The target is a DUF3303 domain-containing protein from Actinomycetes.

Target sequence: MPLFMVIEHYVHGARVVYERFAAQGRMLPDGVSFIDSWIVDEPEPRTCYQLMRAPDREALDLWISRWSDVMDVECFPVIDSATAQSRRSPASAGDA

Starting binder sequence: LEEALLPTENEMEAFRFIMRQLEIDLEFVAENGPEHEDELLFSFEDIVMMLINFLANFVQQLAERLAEARRRQRQQQQ

The predicted pose of the binder on its target:
Amino acid sequence: MPLFMVIEHYVHGARVVYERFAAQGRMLPDGVSFIDSWIVDEPEPRTCYQLMRAPDREALDLWISRWSDVMDVECFPVIDSATAQSRRSPASAGDA
Amino acid sequence: LEEALLPTENEMEAFRFIMRQLEIDLEFVAENGPEHEDELLFSFEDIVMMLINFLANFVQQLAERLAEARRRQRQQQQ
Repeated sequence: MPLFMVIEHYVHGARVVYERFAAQGRMLPDGVSFIDSWIVDEPEPRTCYQLMRAPDREALDLWISRWSDVMDVECFPVIDSATAQSRRSPASAGDA
Repeated sequence: LEEALLPTENEMEAFRFIMRQLEIDLEFVAENGPEHEDELLFSFEDIVMMLINFLANFVQQLAERLAEARRRQRQQQQ
């Protein structure tokens, strides 16, 4: 199942995000899972890097929509290093 | 019926989050003193209110899940 890196920017502050989390948890839809997250080390939490698993971007976008009023979200697919090595060809995929 | 009594992942995550915020506050005050309490993201009062709200919602959700499980069990036993 695909992995996605989600970058959460707490543009309205962390408090409103954490209050919703305390009330409702992560609100994951079926098929979307949380793996781990890391917050940029600053005096106040403002940016979170979050690894998630979802069947496709549309399923992940459903989850994002539950949070997009309190944060700005960037999202892109990722793979682990072992997977990246197994996909590597003798030439790059784009004639590099 | 047993699955109806189990907390959901969302409920478990919310509870763990609240407890972590309490730990953060306690460690901060122990290290920096109570006069810096206004630097906390959530006050102790905020955390108490989060816990009260969590429990109220949890009890409501548990009751709804039990009612649904009883309806399904009754339908299967006709």

All structures and binding outcomes described here come from computation rather than measurement.

What follows from F54→E + N57→S in the binder's second helix, where F54 grazes target A22 and N57 grazes target A23? The pair is predicted to destabilize the complex. No reliable binding arrangement emerges, so the new contacts are unknown and neither replacement can be singled out.

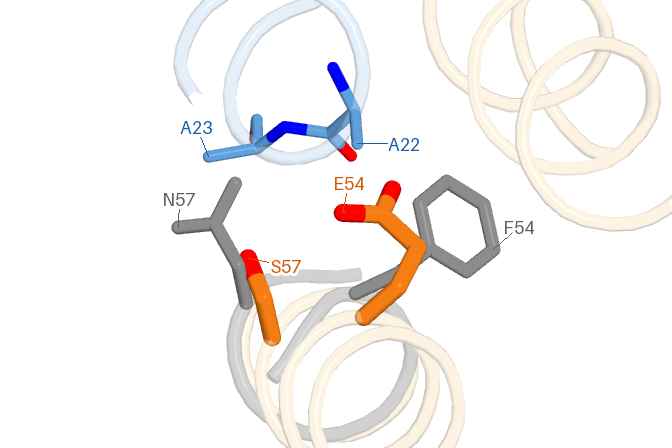
F54→E + N57→S near target A22 and A23, with old side chains gray, new ones orange and target residues blue. These views use one predicted model apiece and draw its polar contacts as dashes; some don't hold up in repeat predictions, and the text doesn't count them.

How does N57→V fare alone, given that slight contact with target A23? It is predicted to be harmless, with no real gain. Valine also just brushes A23, suggesting that the amide contributes little. The starting binder remains the best design so far.

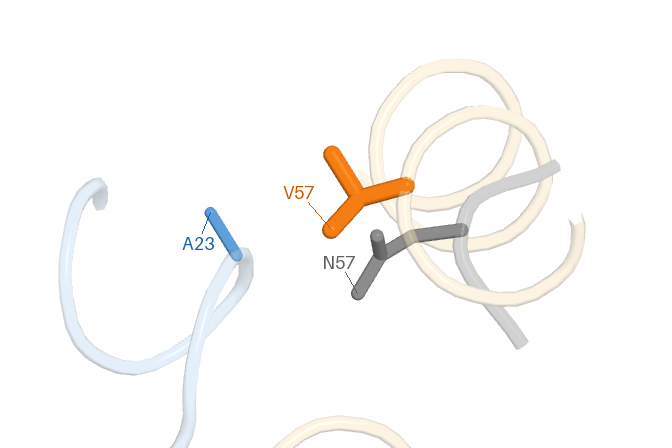
N57→V beside target A23.

Binder I18, in the first helix, rests against target A22, and binder F42, in the loop, against target R15, Y18 and E19. What does I18→R + F42→L do? The result is a predicted loss, with no dependable placement of the binder. Adding a charge or removing an aromatic ring could each be responsible.

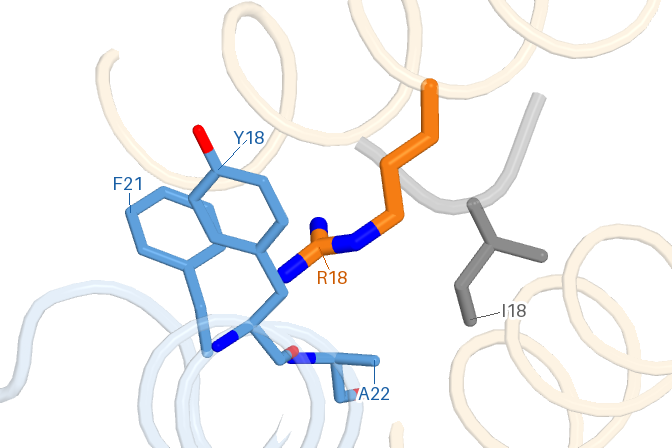
I18→R near target Y18, F21 and A22, with the variant laid onto the earlier design's pose.

What if the binder's ring against target R15, Y18 and E19 gains a hydroxyl, through F42→Y? Predicted affinity decreases, and the binding arrangement is uncertain. The site may have little room for a polar tip.

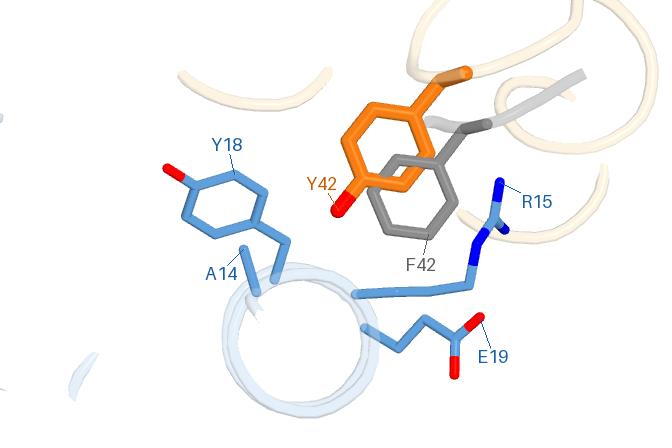
F42→Y with target A14, R15, Y18 and E19.

Binder F17, in the first helix, lies against target Y18, F21 and A22, while N53, in the second, skims target A23. What comes of F17→M + N53→V? Together they are predicted to be damaging, and no trustworthy complex results. Flexible methionine may cover the aromatic patch less well, though N53→V could also contribute.

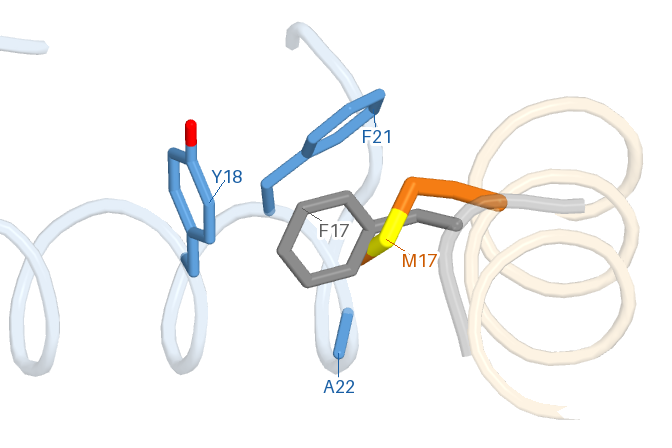
F17→M with target Y18, F21 and A22.

How does a different ring, F42→H, suit the binder's contact with target R15, Y18 and E19? It is predicted to be harmful, leaving the binder's position unresolved. Histidine is smaller and more polar, and probably offers a poorer surface for nonpolar packing.

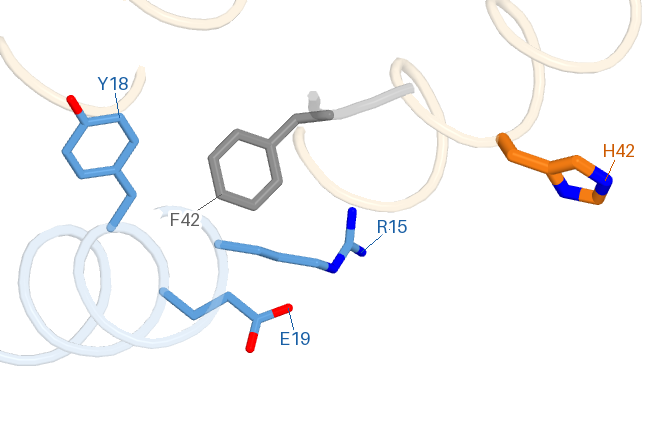
F42→H near target R15, Y18 and E19, with the variant laid onto the earlier design's pose.

Binder D46, in the second helix, forms a salt bridge with target R15. What is the effect of D46→Q? The replacement is predicted to destabilize the complex, and no convincing arrangement is found. Neutral glutamine cannot form a salt bridge, which is the likely cost.

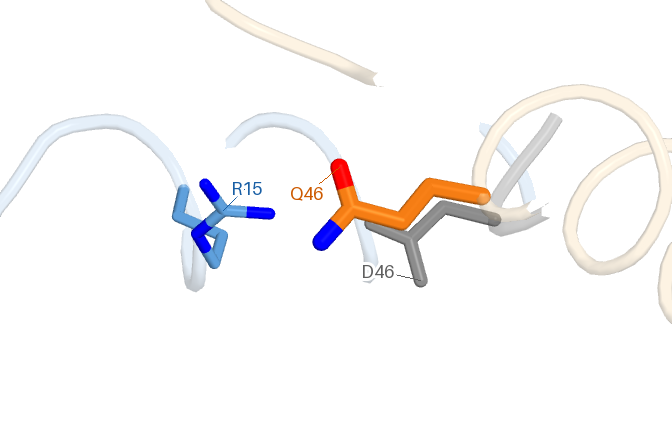
D46→Q beside target R15.

Binder A14, in the first helix, touches target A22. What happens with A14→I? Predicted affinity increases greatly, and this becomes the best design so far. Isoleucine keeps the A22 contact and reaches target G25, although binder I18 eases away from A22. The larger nonpolar side chain probably fills space where the target's helix gives way to a loop.

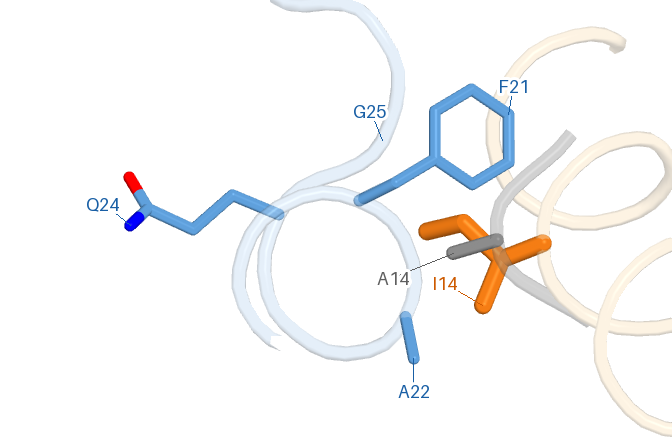
A14→I with target F21, A22, Q24 and G25.

With I14 in place, what does M50→L do in the binder's second helix, where methionine meets target A22? It is predicted to be tolerated, without a clear benefit. Leucine makes the same contact, and binder I18 settles back against A22. Either nonpolar side chain seems adequate, and M50 stays.

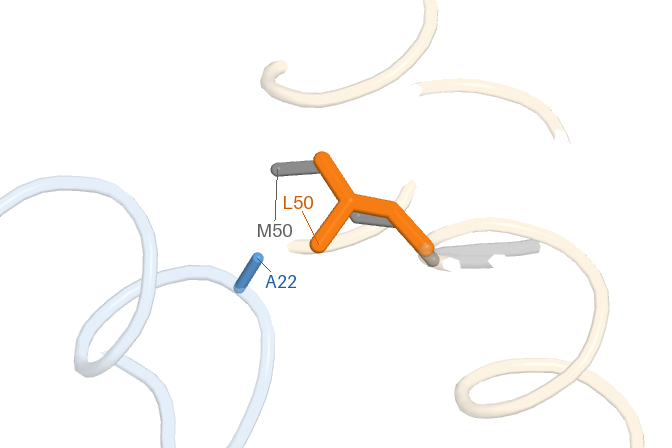
M50→L beside target A22.

Binder E13, in the first helix, touches target F21 and forms a salt bridge with target R26. L41, in the binder's loop, lies against target R15 and Y18 and has a backbone hydrogen bond to R15. How does E13→D + L41→M fare? The pair is predicted to be advantageous, and both replacements join I14 in the best design so far. D13 still touches F21 but loses the salt bridge, M41 keeps leucine's contacts, and binder N10 gains a hydrogen bond to the backbone of target Q24. That bond may offset the lost bridge, but neither replacement can be credited alone.

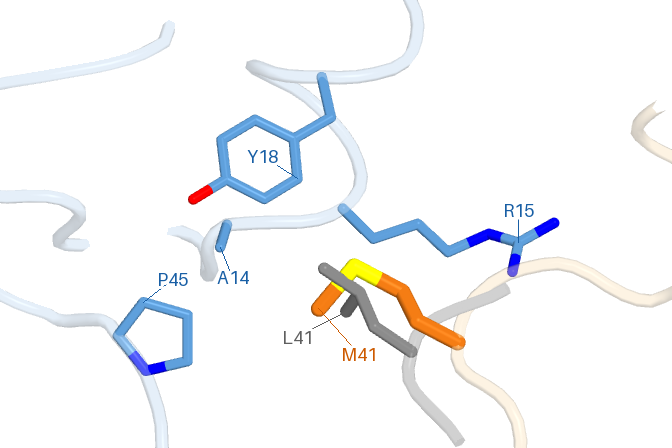
L41→M with target A14, R15, Y18 and P45.

In this updated binder, F42 still meets target R15, Y18 and E19. What does F42→W bring? It brings a predicted loss. Tryptophan touches the same residues, but binder M41 no longer rests against R15. The larger ring may disturb the fit of the loop.

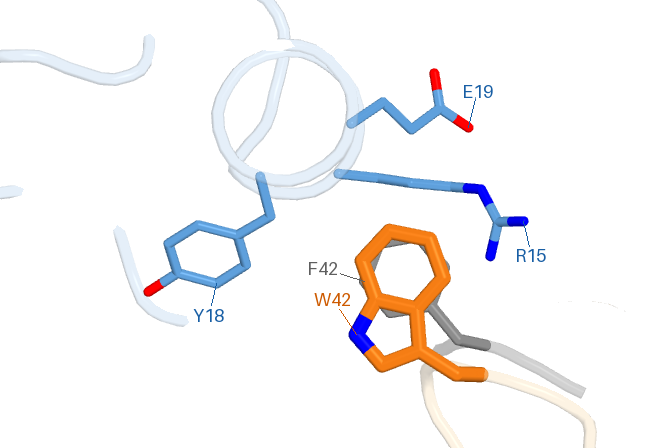
F42→W with target R15, Y18 and E19.

In the binder's first helix, N10 touches target G25 and hydrogen-bonds to the backbone of target Q24 and R26, while I14 contacts target A22, Q24 and G25. What follows from N10→Y + I14→K? Predicted affinity decreases sharply. Y10 lies against Q24 and G25 and keeps the bond to Q24, but loses the one to R26. K14 retains Q24 and G25 but leaves A22. Both the missing bond and a charge at a nonpolar contact could matter.

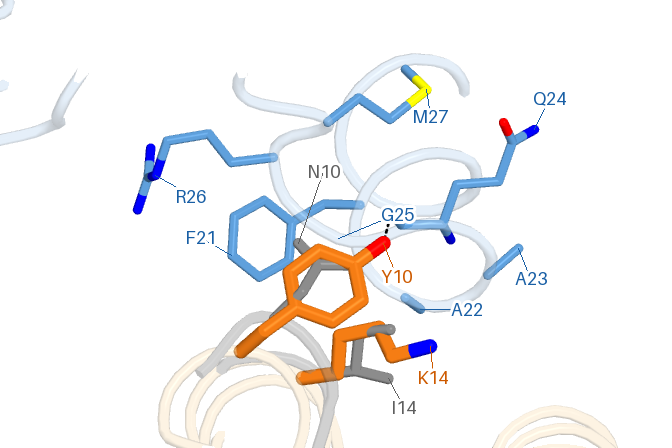
N10→Y + I14→K with target F21 through M27.

What happens when F42→R replaces the binder's ring against target R15, Y18 and E19? It is predicted to be severely damaging. Arginine finds no lasting contact with the target, and binder M41 loses its backbone hydrogen bond and its contacts with R15 and Y18. Losing the ring and placing a positive charge near R15 probably dislodge the loop.

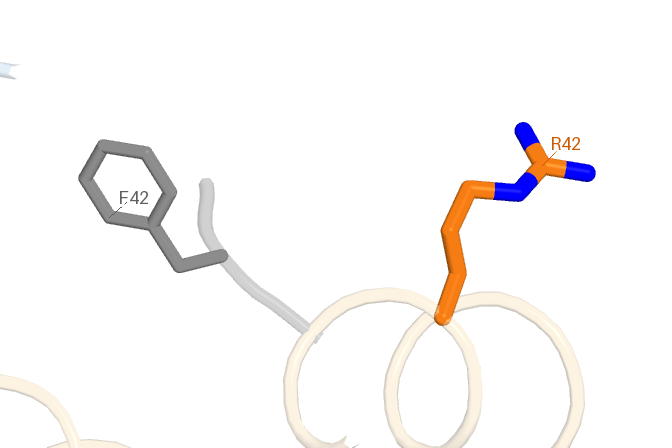
F42→R, with the old binder laid onto the new pose and no target residue close enough to be drawn.

Binder I18 now only grazes target A22. What difference does I18→V make? Predicted affinity is about unchanged, and I18 stays. Valine makes the same faint contact, so the extra carbon of isoleucine seems to matter little.

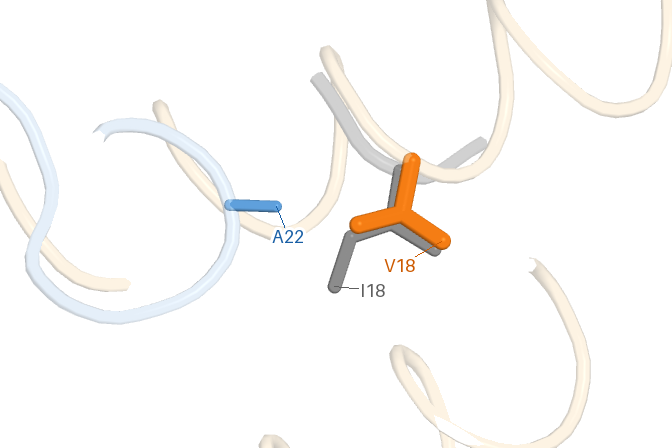
I18→V beside target A22.

Binder F17 still sits against target Y18, F21 and A22. How does F17→W fare? The outcome is a large predicted loss. Tryptophan touches the same residues, and binder M41 even gains contact with target P45, so the contacts alone do not explain it. The bulkier ring may fit awkwardly.

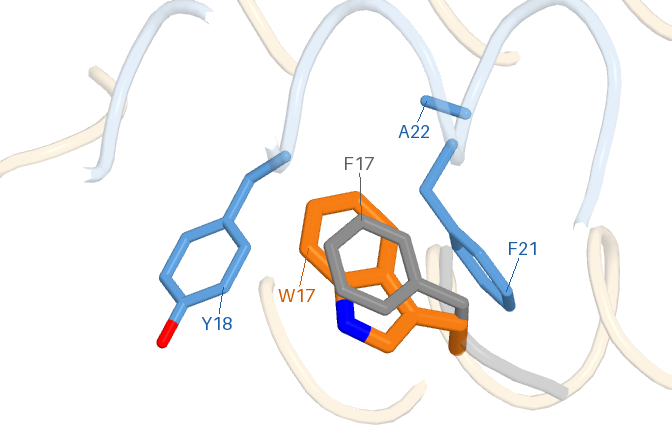
F17→W with target Y18, F21 and A22.

And what of F17→A, which removes the binder's ring from target Y18, F21 and A22? It is predicted to be harmful, though less so than tryptophan. Alanine reaches only F21, probably leaving the rest of the patch poorly covered.

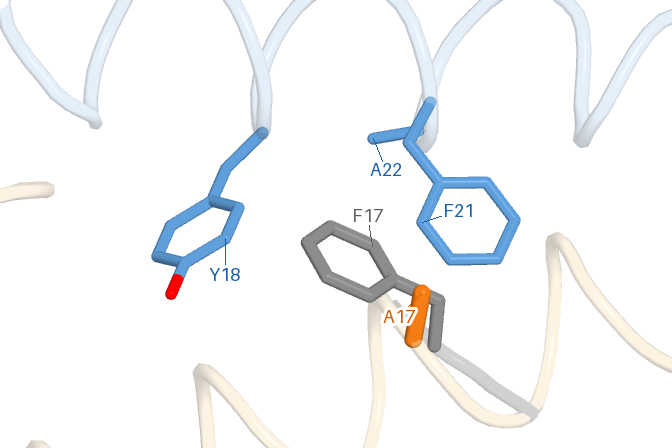
F17→A with target Y18, F21 and A22.

Binder D13 touches target F21, and binder M41 contacts target R15 and Y18, with a backbone hydrogen bond to R15. What comes of D13→I + M41→W? The pair is predicted to destabilize the complex greatly. I13 touches target F21 and R26. W41 keeps the hydrogen bond and Y18, but trades its packing against R15 for target A14 and P45. A bulkier loop or the loss of an acid near R26 might be responsible, but the contacts do not settle it.

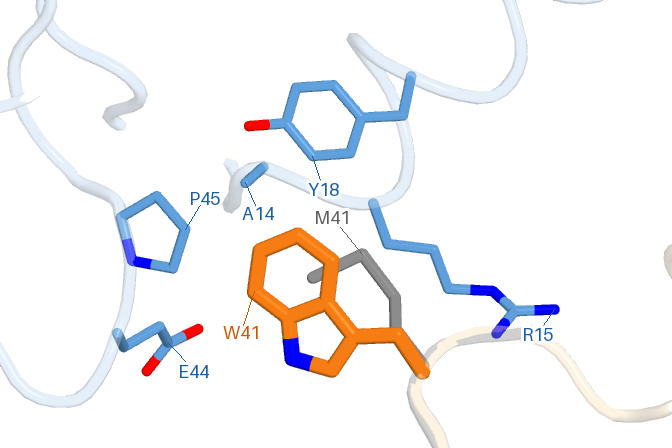
M41→W with target A14, R15, Y18, E44 and P45.

The best design overall carries E13→D + A14→I + L41→M. It has a confidently modelled interface and a large predicted gain over the starting binder.

Final binder sequence: LEEALLPTENEMDIFRFIMRQLEIDLEFVAENGPEHEDELMFSFEDIVMMLINFLANFVQQLAERLAEARRRQRQQQQ

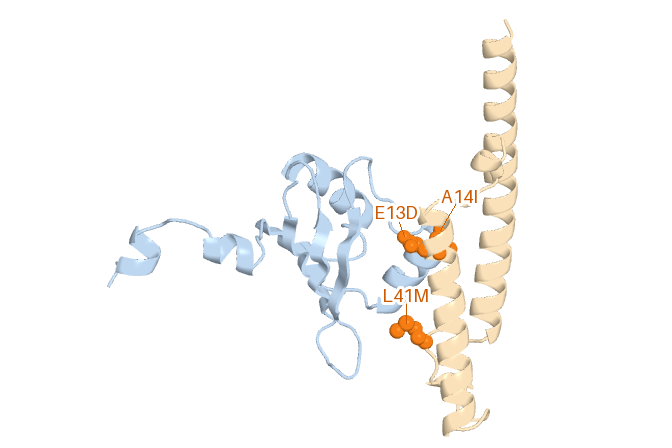
The final complex, with the target pale blue, the binder pale orange and the side chains that differ from the start as orange spheres.

The predictions favor a binder that covers the target's helix from R15 to Q24, and the following loop, with closely fitted nonpolar side chains. Isoleucine at binder position 14, against target A22, Q24 and G25, gives the clearest predicted gain. Phenylalanine is preferred at 17, against target Y18, F21 and A22, and at 42, against target R15, Y18 and E19. Methionine or leucine serves at 50, beside target A22.

Around this core, the predictions favor binder D46 for its salt bridge with target R15, N10 for hydrogen bonds to the target's backbone, and D13 together with M41. Binder positions 18 and 57 tolerate valine without benefit. What they disfavor is neutralizing position 46, enlarging or removing the ring at 17, or putting a larger, more polar or positively charged side chain at 42. Lysine at 14 and tryptophan at 41 also warrant caution, though each appears only alongside another replacement.